# Designing a nanobody against an FHA domain-containing protein

The target is an FHA domain-containing protein from Chloroflexota.

Target sequence: MSNEPERNVFLIINQQITPLIKDVTSFGRLLDNDVVLQDESISRHHAEICSEDGKYILIDKNSTSGTFVNGRRIARCVLNSGDLISLATLQIMFVNNNSKIADHSALATNNLVLKSNRKGDPDGA

Starting nanobody, numbered sequentially along the chain: QLQLVESGGGLVQAGGSMRLSCAASRNIIDYIMGWHRQAPGKQRELVAKILGSDTAYADSVKGRFTISRDNTKNTVYLQMNSLKVEDTAVYYCAARYAISLLDYWGQGTQVTVSS

Structure prediction before any mutation:
Amino acid sequence: MSNEPERNVFLIINQQITPLIKDVTSFGRLLDNDVVLQDESISRHHAEICSEDGKYILIDKNSTSGTFVNGRRIARCVLNSGDLISLATLQIMFVNNNSKIADHSALATNNLVLKSNRKGDPDGA
Amino acid sequence: QLQLVESGGGLVQAGGSMRLSCAASRNIIDYIMGWHRQAPGKQRELVAKILGSDTAYADSVKGRFTISRDNTKNTVYLQMNSLKVEDTAVYYCAARYAISLLDYWGQGTQVTVSS
């Protein structure tokens, strides 16, 4: 009972797994973001993912290019496992292994799309 | 694995200057490089960070400290001017690939500012 071996919640960016370990994870061009995206089409503070009561909420921060989930522009969206998040040319898959079975068959296809944006960390994560 | 080695620490009088160096074992162009410090009994805190030409500083060091980098030497510097006794700490070099949440840390170098 003291330790639960549940899988964590994470993002897949350019075939790298990035665990969501903070209550708020910010995305943007400026260095004060948790995920820093050096792309002119990315706003300085573009989007955030907030953890609340076991749910993960993606929030657009008035970005210039918009924030998209599964091709649909959003202002605020509760994320489901397998959702594809798009910020300009960057595509990010959200995975939540604490939720019920996710409808997602796009994981392999998304790997092909992400290869042209930015190299992943050479050491992996 | 990315390795970071700090140097340049030591003893300095208040009001003085010191430059820290951090040598990286590989190209750092895509990494957010930074300096953190930990004073005795305190939590480790961000001092400065750099990615490309963009920099950020803690309020307590703005105007006194300057972070810079030399990509040809895979080295990051922290120039510390107008040092105060409160700047006494172990200073750590840190790196994070820009789209990652995983940090790499050096072993730290002691900076001691005497009054």

Every structure and binding outcome here is a computed prediction, and nothing has been measured.

## The binder's loops and the target's C-terminal stretch

Does Asp30Ile/Gly52Leu in the binder increase binding, decrease it or leave it unchanged?

It decreases predicted binding. In the starting design, Asp30 in CDR1 only grazes target Lys119, and Gly52 in CDR2 only grazes target Gln38. With two bulky hydrophobic side chains in their places, the binder has no reliable pose, so the contacts cannot explain the loss. The starting nanobody remains the working design.

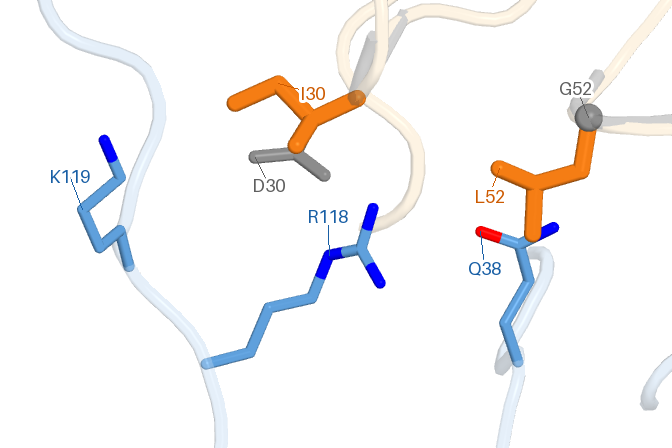
Asp30Ile/Gly52Leu laid onto the earlier pose, with old side chains in gray, new ones in orange, and target Gln38, Arg118 and Lys119 in blue. Dashes in these pictures mark polar contacts in a single prediction; the text goes by what most predictions agree on, which may be fewer bonds.

Could Arg26Asn/Asp30Trp weaken the interaction?

Yes, it is predicted to weaken it, and the pair is dropped. Binder Arg26 forms a salt bridge with target Asp123, which a neutral asparagine cannot reproduce. Tryptophan meanwhile puts a large ring where Asp30 brushes target Lys119. Either swap could be responsible, and the variant cannot be placed with confidence.

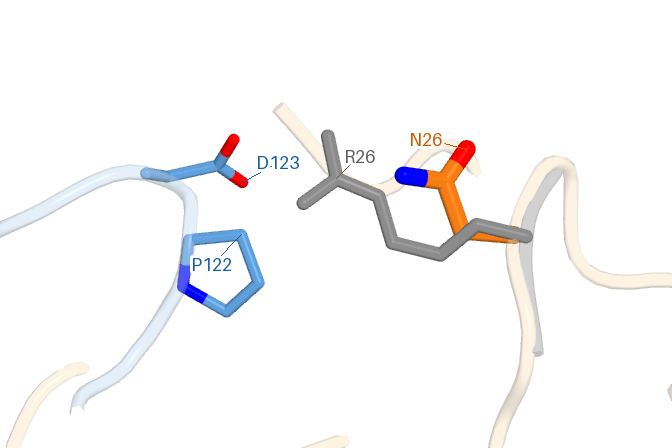
Arg26Asn laid onto the earlier pose, beside target Pro122 and Asp123.

Does binding rise after Leu51Gly/Tyr104Trp?

No, predicted binding falls, so the working design stands. Leu51 in the binder's CDR2 rests against target Leu31, Val36 and Gln38, while Tyr104 in CDR3 hydrogen-bonds to target Asp121 and Asp123. Glycine removes the leucine's packing surface, and tryptophan lacks the tyrosine's hydroxyl. Both are plausible costs, though the variant's pose is too uncertain to check them.

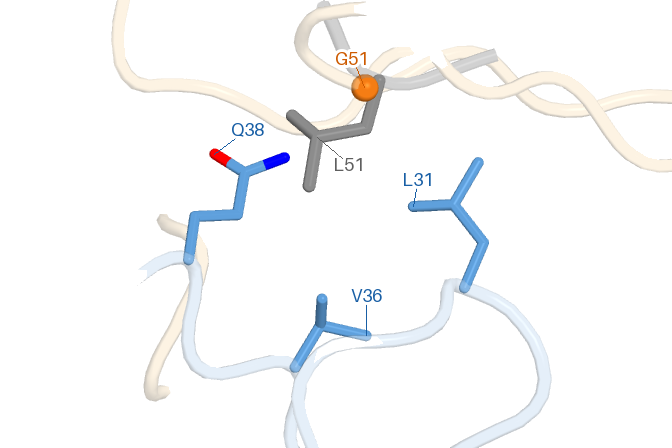
Leu51Gly with target Leu31, Val36 and Gln38.

## CDR3 and the surface around target Val36

Is Tyr97Gly/Ile99Phe worth making?

Probably not, since binding is predicted to fall. Binder Tyr97 lies along target residues Lys119 to Pro122 and hydrogen-bonds to the backbone there, while Ile99 nestles against target Ile13, Asn14 and Val35. No dependable pose emerges after the swaps. Glycine may loosen the loop, or phenylalanine may be too large for the isoleucine's place. Neither is kept.

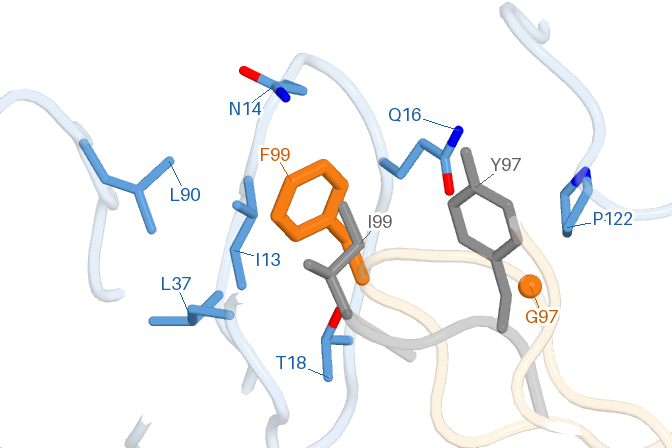
Tyr97Gly/Ile99Phe with nearby target residues, including Ile13, Asn14, Gln16 and Pro122.

True or false: Ile32Leu/Asp103Glu strengthens binding?

True, predicted binding improves, and both swaps enter the working design. Ile32 in the binder's CDR1 touches target Leu31 and Val36, whereas leucine touches only Leu31. Position 103 in CDR3 makes no lasting contact with either side chain.

Elsewhere, binder Asp54 gains a hydrogen bond to target Gln38, Ala98 settles against target Val36, and Leu101 reaches target Lys22. The salt bridge from binder Arg26 disappears, as do hydrogen bonds from binder Tyr31 and Tyr97 to target Asp121 and Lys119. This trade suggests that those bonds to the C-terminal stretch are expendable, although neither swap can take the credit alone.

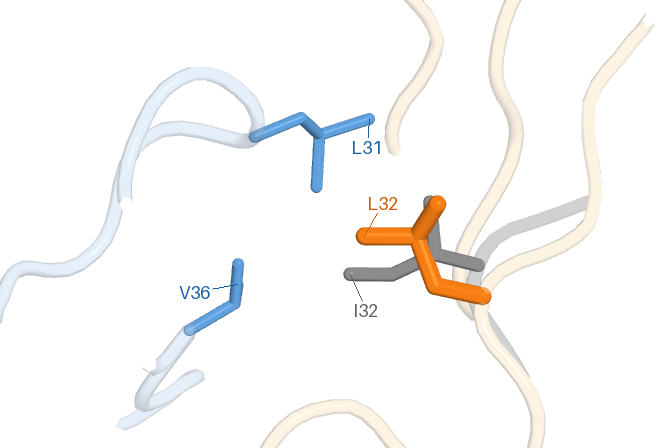
Ile32Leu with target Leu31 and Val36.

Does binding survive Ala98Phe/Leu101Lys intact?

No, it is predicted to weaken sharply, and the step is discarded. Binder Ala98 sits against target Val36, their backbones joined by a hydrogen bond, and Leu101 leans on target Ile21, Lys22 and Asp34. The variant has no trustworthy pose. A phenyl ring might push the backbones apart, and lysine would bring a positive charge close to target Lys22.

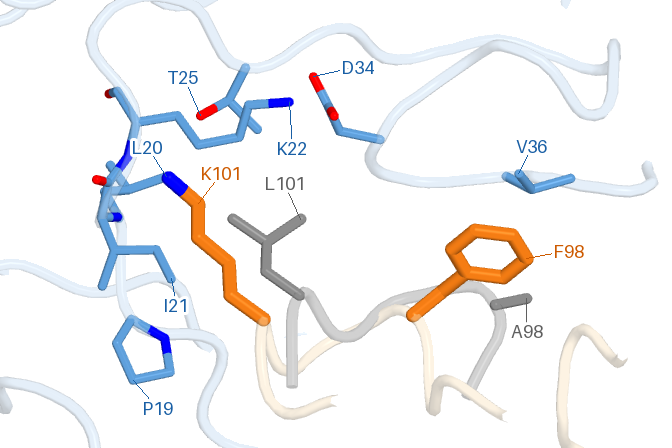
Ala98Phe/Leu101Lys laid onto the earlier pose, near target Ile21, Lys22, Asp34 and Val36.

Is binding increased, decreased or unchanged by Tyr97Ala/Ser100Arg?

It is essentially unchanged in the prediction, so the swaps are not adopted. By now binder Tyr97 only skims target Gln16, and alanine has little contact to give up. Ser100 lightly touches target Thr18 and Asp34, while the longer arginine hydrogen-bonds to the backbone of target Ile17. Binder Ala98 loses its packing with target Val36, which may offset the new bond.

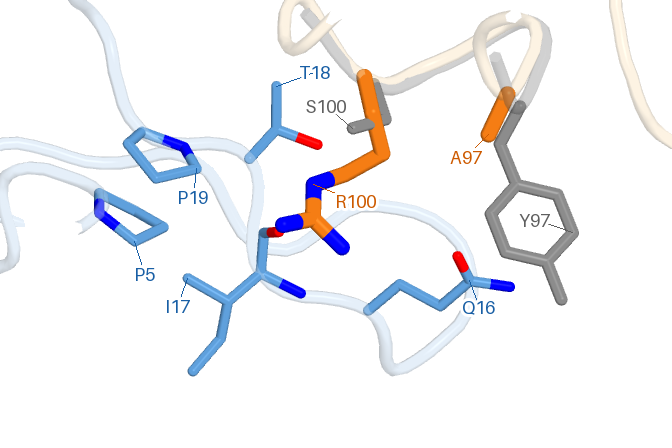
Tyr97Ala/Ser100Arg with target Gln16, Ile17, Thr18 and Pro19.

Could Ala98Pro weaken the interaction?

That is unlikely, as it is predicted to strengthen it, and Pro98 joins the working design. Like alanine, proline lies against target Val36 and shares a backbone hydrogen bond with it. No contact is gained, and a backbone hydrogen bond between binder Leu51 and target Gln38 is lost, so the contacts do not explain the benefit. Proline's ring restricts the backbone and may hold CDR3 in a shape that suits the target strand.

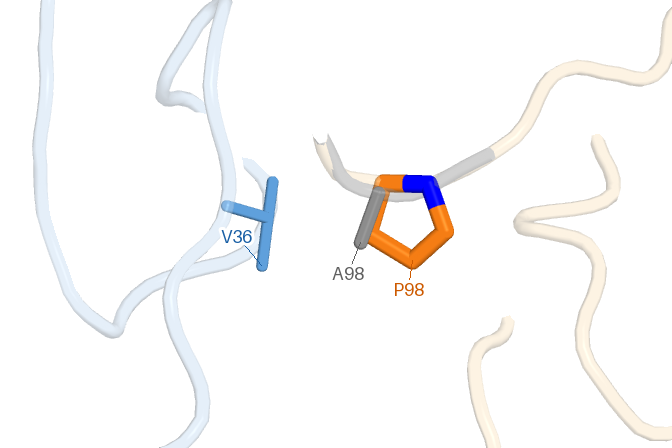
Ala98Pro with target Val36.

## Around target Leu31, Gln38 and Gln16

Does binding rise after Gly52Asn/Ala56Leu?

Yes, predicted binding rises, and both CDR2 swaps are carried forward. Gly52 has no stable contact, whereas asparagine's amide hydrogen-bonds to target Gln38. Ala56 already meets target Leu31, and the larger leucine extends that contact to target Asp32. A polar group thus finds a polar partner while more hydrocarbon sits beside the target's leucine, and either or both may help.

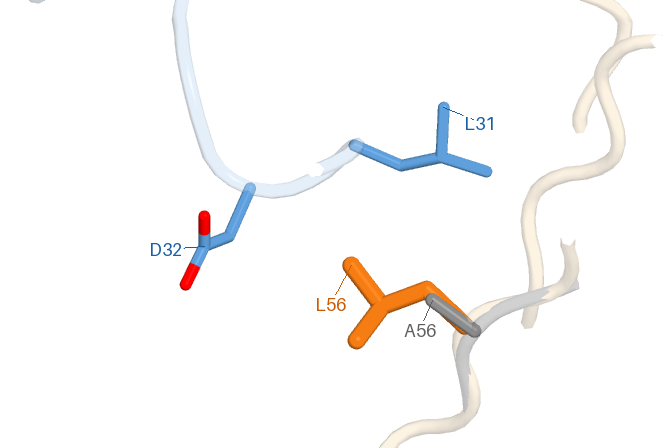
Ala56Leu with target Leu31 and Asp32, the old binder laid onto the new pose.

Would Lys49Gly/Arg96Lys be worth it?

Not for binding, where no real change is expected, so the working design stays. Binder Lys49 hydrogen-bonds to the backbone of target Leu31, which glycine hardly reaches, and binder Asp54 also loses its packing there. In CDR3, Arg96 bonds to the backbone of target Asn33 and Asp34, and lysine retains the bond to Asp34. The Lys49 bond therefore looks dispensable, and another long, positive donor seems able to serve at 96.

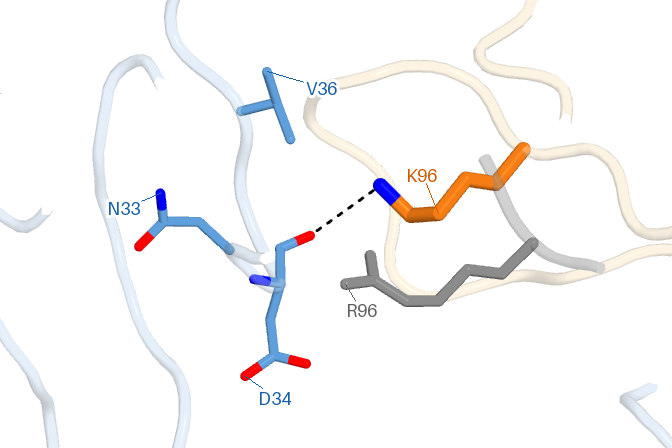
Arg96Lys with target Asn33, Asp34 and Val36.

True or false: Ile29Ala/Tyr97Asn strengthens binding?

True, modelled binding improves, and the pair becomes part of the working design. Position 29 in CDR1 has no steady partner before or after. Tyr97 has none at this stage either, but asparagine hydrogen-bonds to target Gln16, a good chemical match because amides both donate and accept.

The pose also shifts. Binder Lys49, Leu51 and Leu101 gain packing with target Leu31, Val36 and Val35, respectively, while Ile99 leaves target Val35 and Leu101 leaves target Ile21 and Asp34. The gain could come from the new bond, the new seating or both.

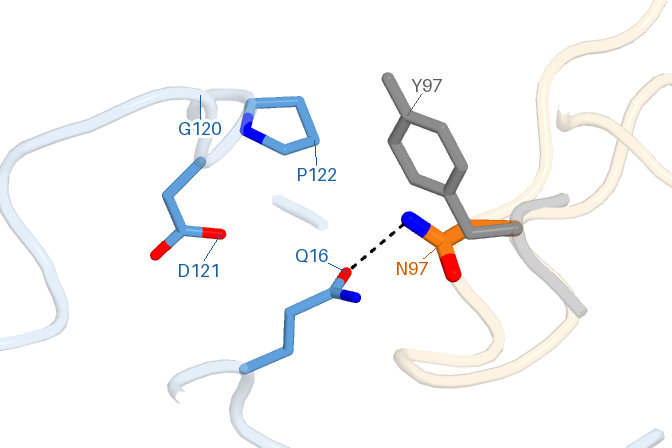
Tyr97Asn with target Gln16, Gly120, Asp121 and Pro122.

Does binding come through Leu51Val/Arg96Asp intact?

No, a large loss is predicted, and both swaps are rejected. Binder Leu51 spans target Leu31, Val36 and Gln38, a reach the shorter valine may lack. Arg96 donates hydrogen bonds to the backbone of target Asn33 and Asp34. Aspartate cannot do that, and it would bring negative charge to an already acidic loop. With no convincing pose for the variant, both explanations remain inferences.

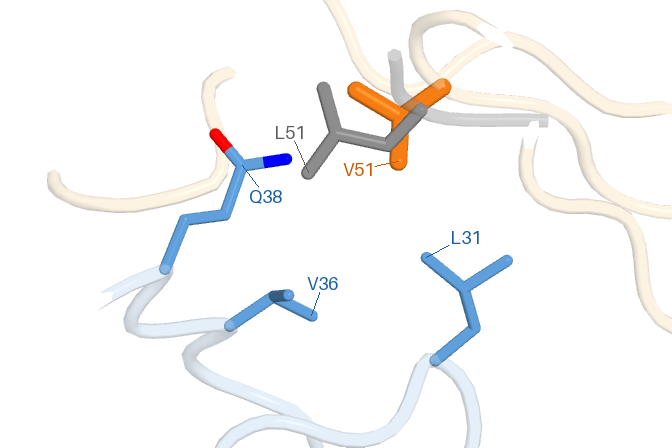
Leu51Val with target Leu31, Val36 and Gln38.

Does Leu32Phe/Tyr104His increase binding, decrease it or leave it unchanged?

It greatly decreases predicted binding and is set aside. Binder Leu32 presses against target Leu31, while Tyr104 no longer holds any consistent contact. Crowding by the larger phenylalanine is a reasonable guess, but the variant cannot be positioned reliably, and an effect of histidine on the loop is also possible.

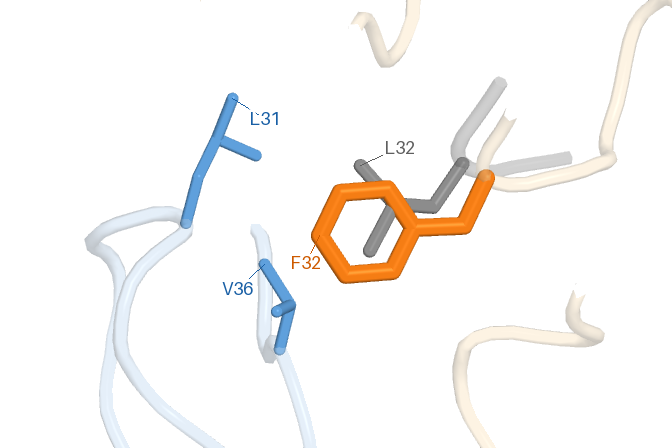
Leu32Phe with target Leu31 and Val36.

## Along CDR2 and CDR3

Could Thr55Met weaken the interaction?

Probably not, as predicted binding stays similar. Threonine and methionine alike make only glancing contact with target Leu31, so the longer, more hydrophobic side chain appears to find nothing extra to hold. The working design keeps Thr55.

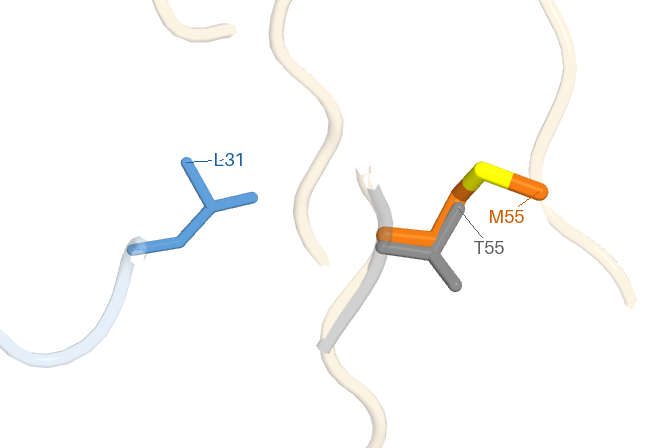
Thr55Met with target Leu31.

Does binding rise after Leu102Met?

No, it stays flat in the prediction, and Leu102 remains. Neither side chain at this CDR3 position engages the target steadily. Binder Arg96 picks up packing against target Asp34, apparently too little to matter.

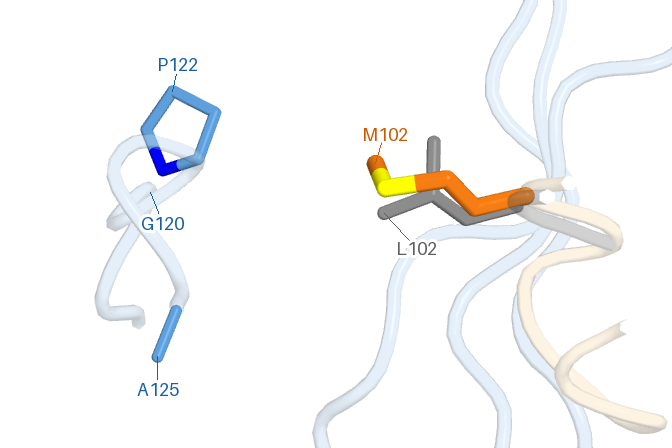
Leu102Met with target Gly120, Pro122 and Ala125.

Is Leu51Tyr/Pro98Leu worth making?

Probably not, because binding is predicted to fall steeply, and the pair is not kept. Tyrosine at 51 still meets target Gln38 but gives up the leucine's contacts with target Leu31 and Val36. Leucine at 98 touches target Val36 without proline's backbone hydrogen bond. Binder Asn52 and Asp54 also lose their bonds to target Gln38, and Lys49 its packing with target Leu31. The added bulk at one or both positions may prevent a close fit.

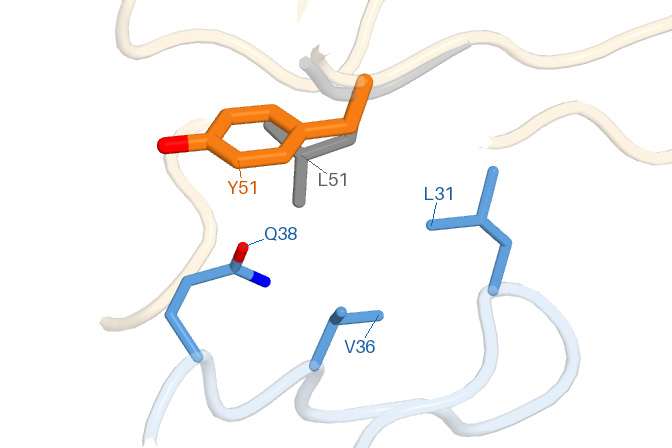
Leu51Tyr with target Leu31, Val36 and Gln38.

True or false: Leu51Ser/Ser100Asn strengthens binding?

False, predicted binding gets weaker, leaving the working design as it is. Where Leu51 covers target Leu31, Val36 and Gln38, the small, polar serine merely brushes Leu31 and Gln38. Asparagine at 100 replaces faint contacts along target Gln16 to Pro19 with a hydrogen bond to Gln16.

The pose moves, and binder Leu32 gains contact with target Val36. However, binder Asn52 and Asp54 lose their bonds to target Gln38, and Arg96 its bond to target Asn33. These losses and the thinner packing at 51 seem to outweigh the gains.

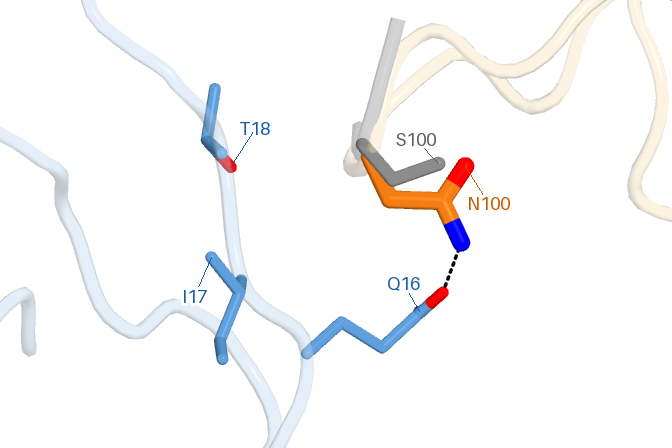
Ser100Asn with target Gln16, Ile17 and Thr18.

## The whole interface

The best design carries Ile29Ala/Ile32Leu/Gly52Asn/Ala56Leu/Tyr97Asn/Ala98Pro/Asp103Glu. It is predicted to bind far better than the starting nanobody, and its interface is modelled with confidence.

Final sequence: QLQLVESGGGLVQAGGSMRLSCAASRNIADYLMGWHRQAPGKQRELVAKILNSDTLYADSVKGRFTISRDNTKNTVYLQMNSLKVEDTAVYYCAARNPISLLEYWGQGTQVTVSS

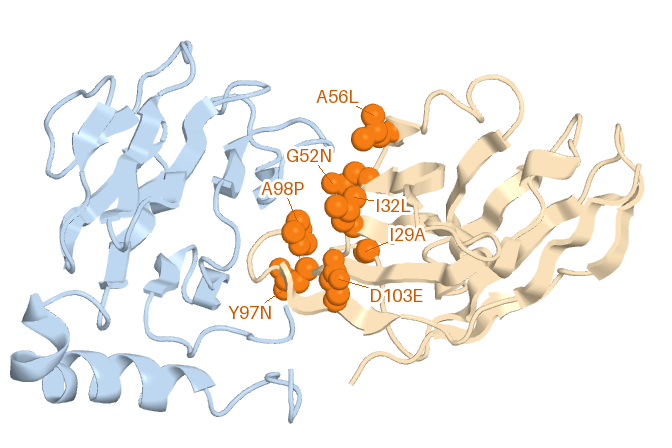
The final complex, with the target in pale blue, the binder in pale orange and side chains that differ from the start as orange spheres.

What does this target want from a binder?

The predictions favor medium-sized aliphatic side chains over target Leu31 and Val36. Binder Leu32, Leu51 and Leu56 gather around target Leu31, with Leu51 also reaching Val36. Proline is preferred at 98, where the backbone bonds to target Val36, and it is the only improvement traced to a single swap. Binder Ile99 extends the packing to target Ile13 and Gln16, and Leu101 to target Thr18 and Val35.

Around that core, the predictions favor hydrogen-bonding partners: Asn52 and Asp54 for target Gln38, Asn97 for target Gln16, and arginine or lysine at 96 for the backbone around target Asp34. The early contacts with the target's C-terminal stretch appear unnecessary, and methionine at 55 or 102 offers no predicted gain.

They disfavor replacing Leu51, since every step that does so fares worse, whether with glycine, valine, serine or tyrosine. Other swaps to avoid are phenylalanine at 32 or 99, phenylalanine or leucine at 98, aspartate at 96, lysine at 101, and bulky hydrophobic residues at 30. Each of these warnings comes from paired swaps, so the share of any one residue remains uncertain.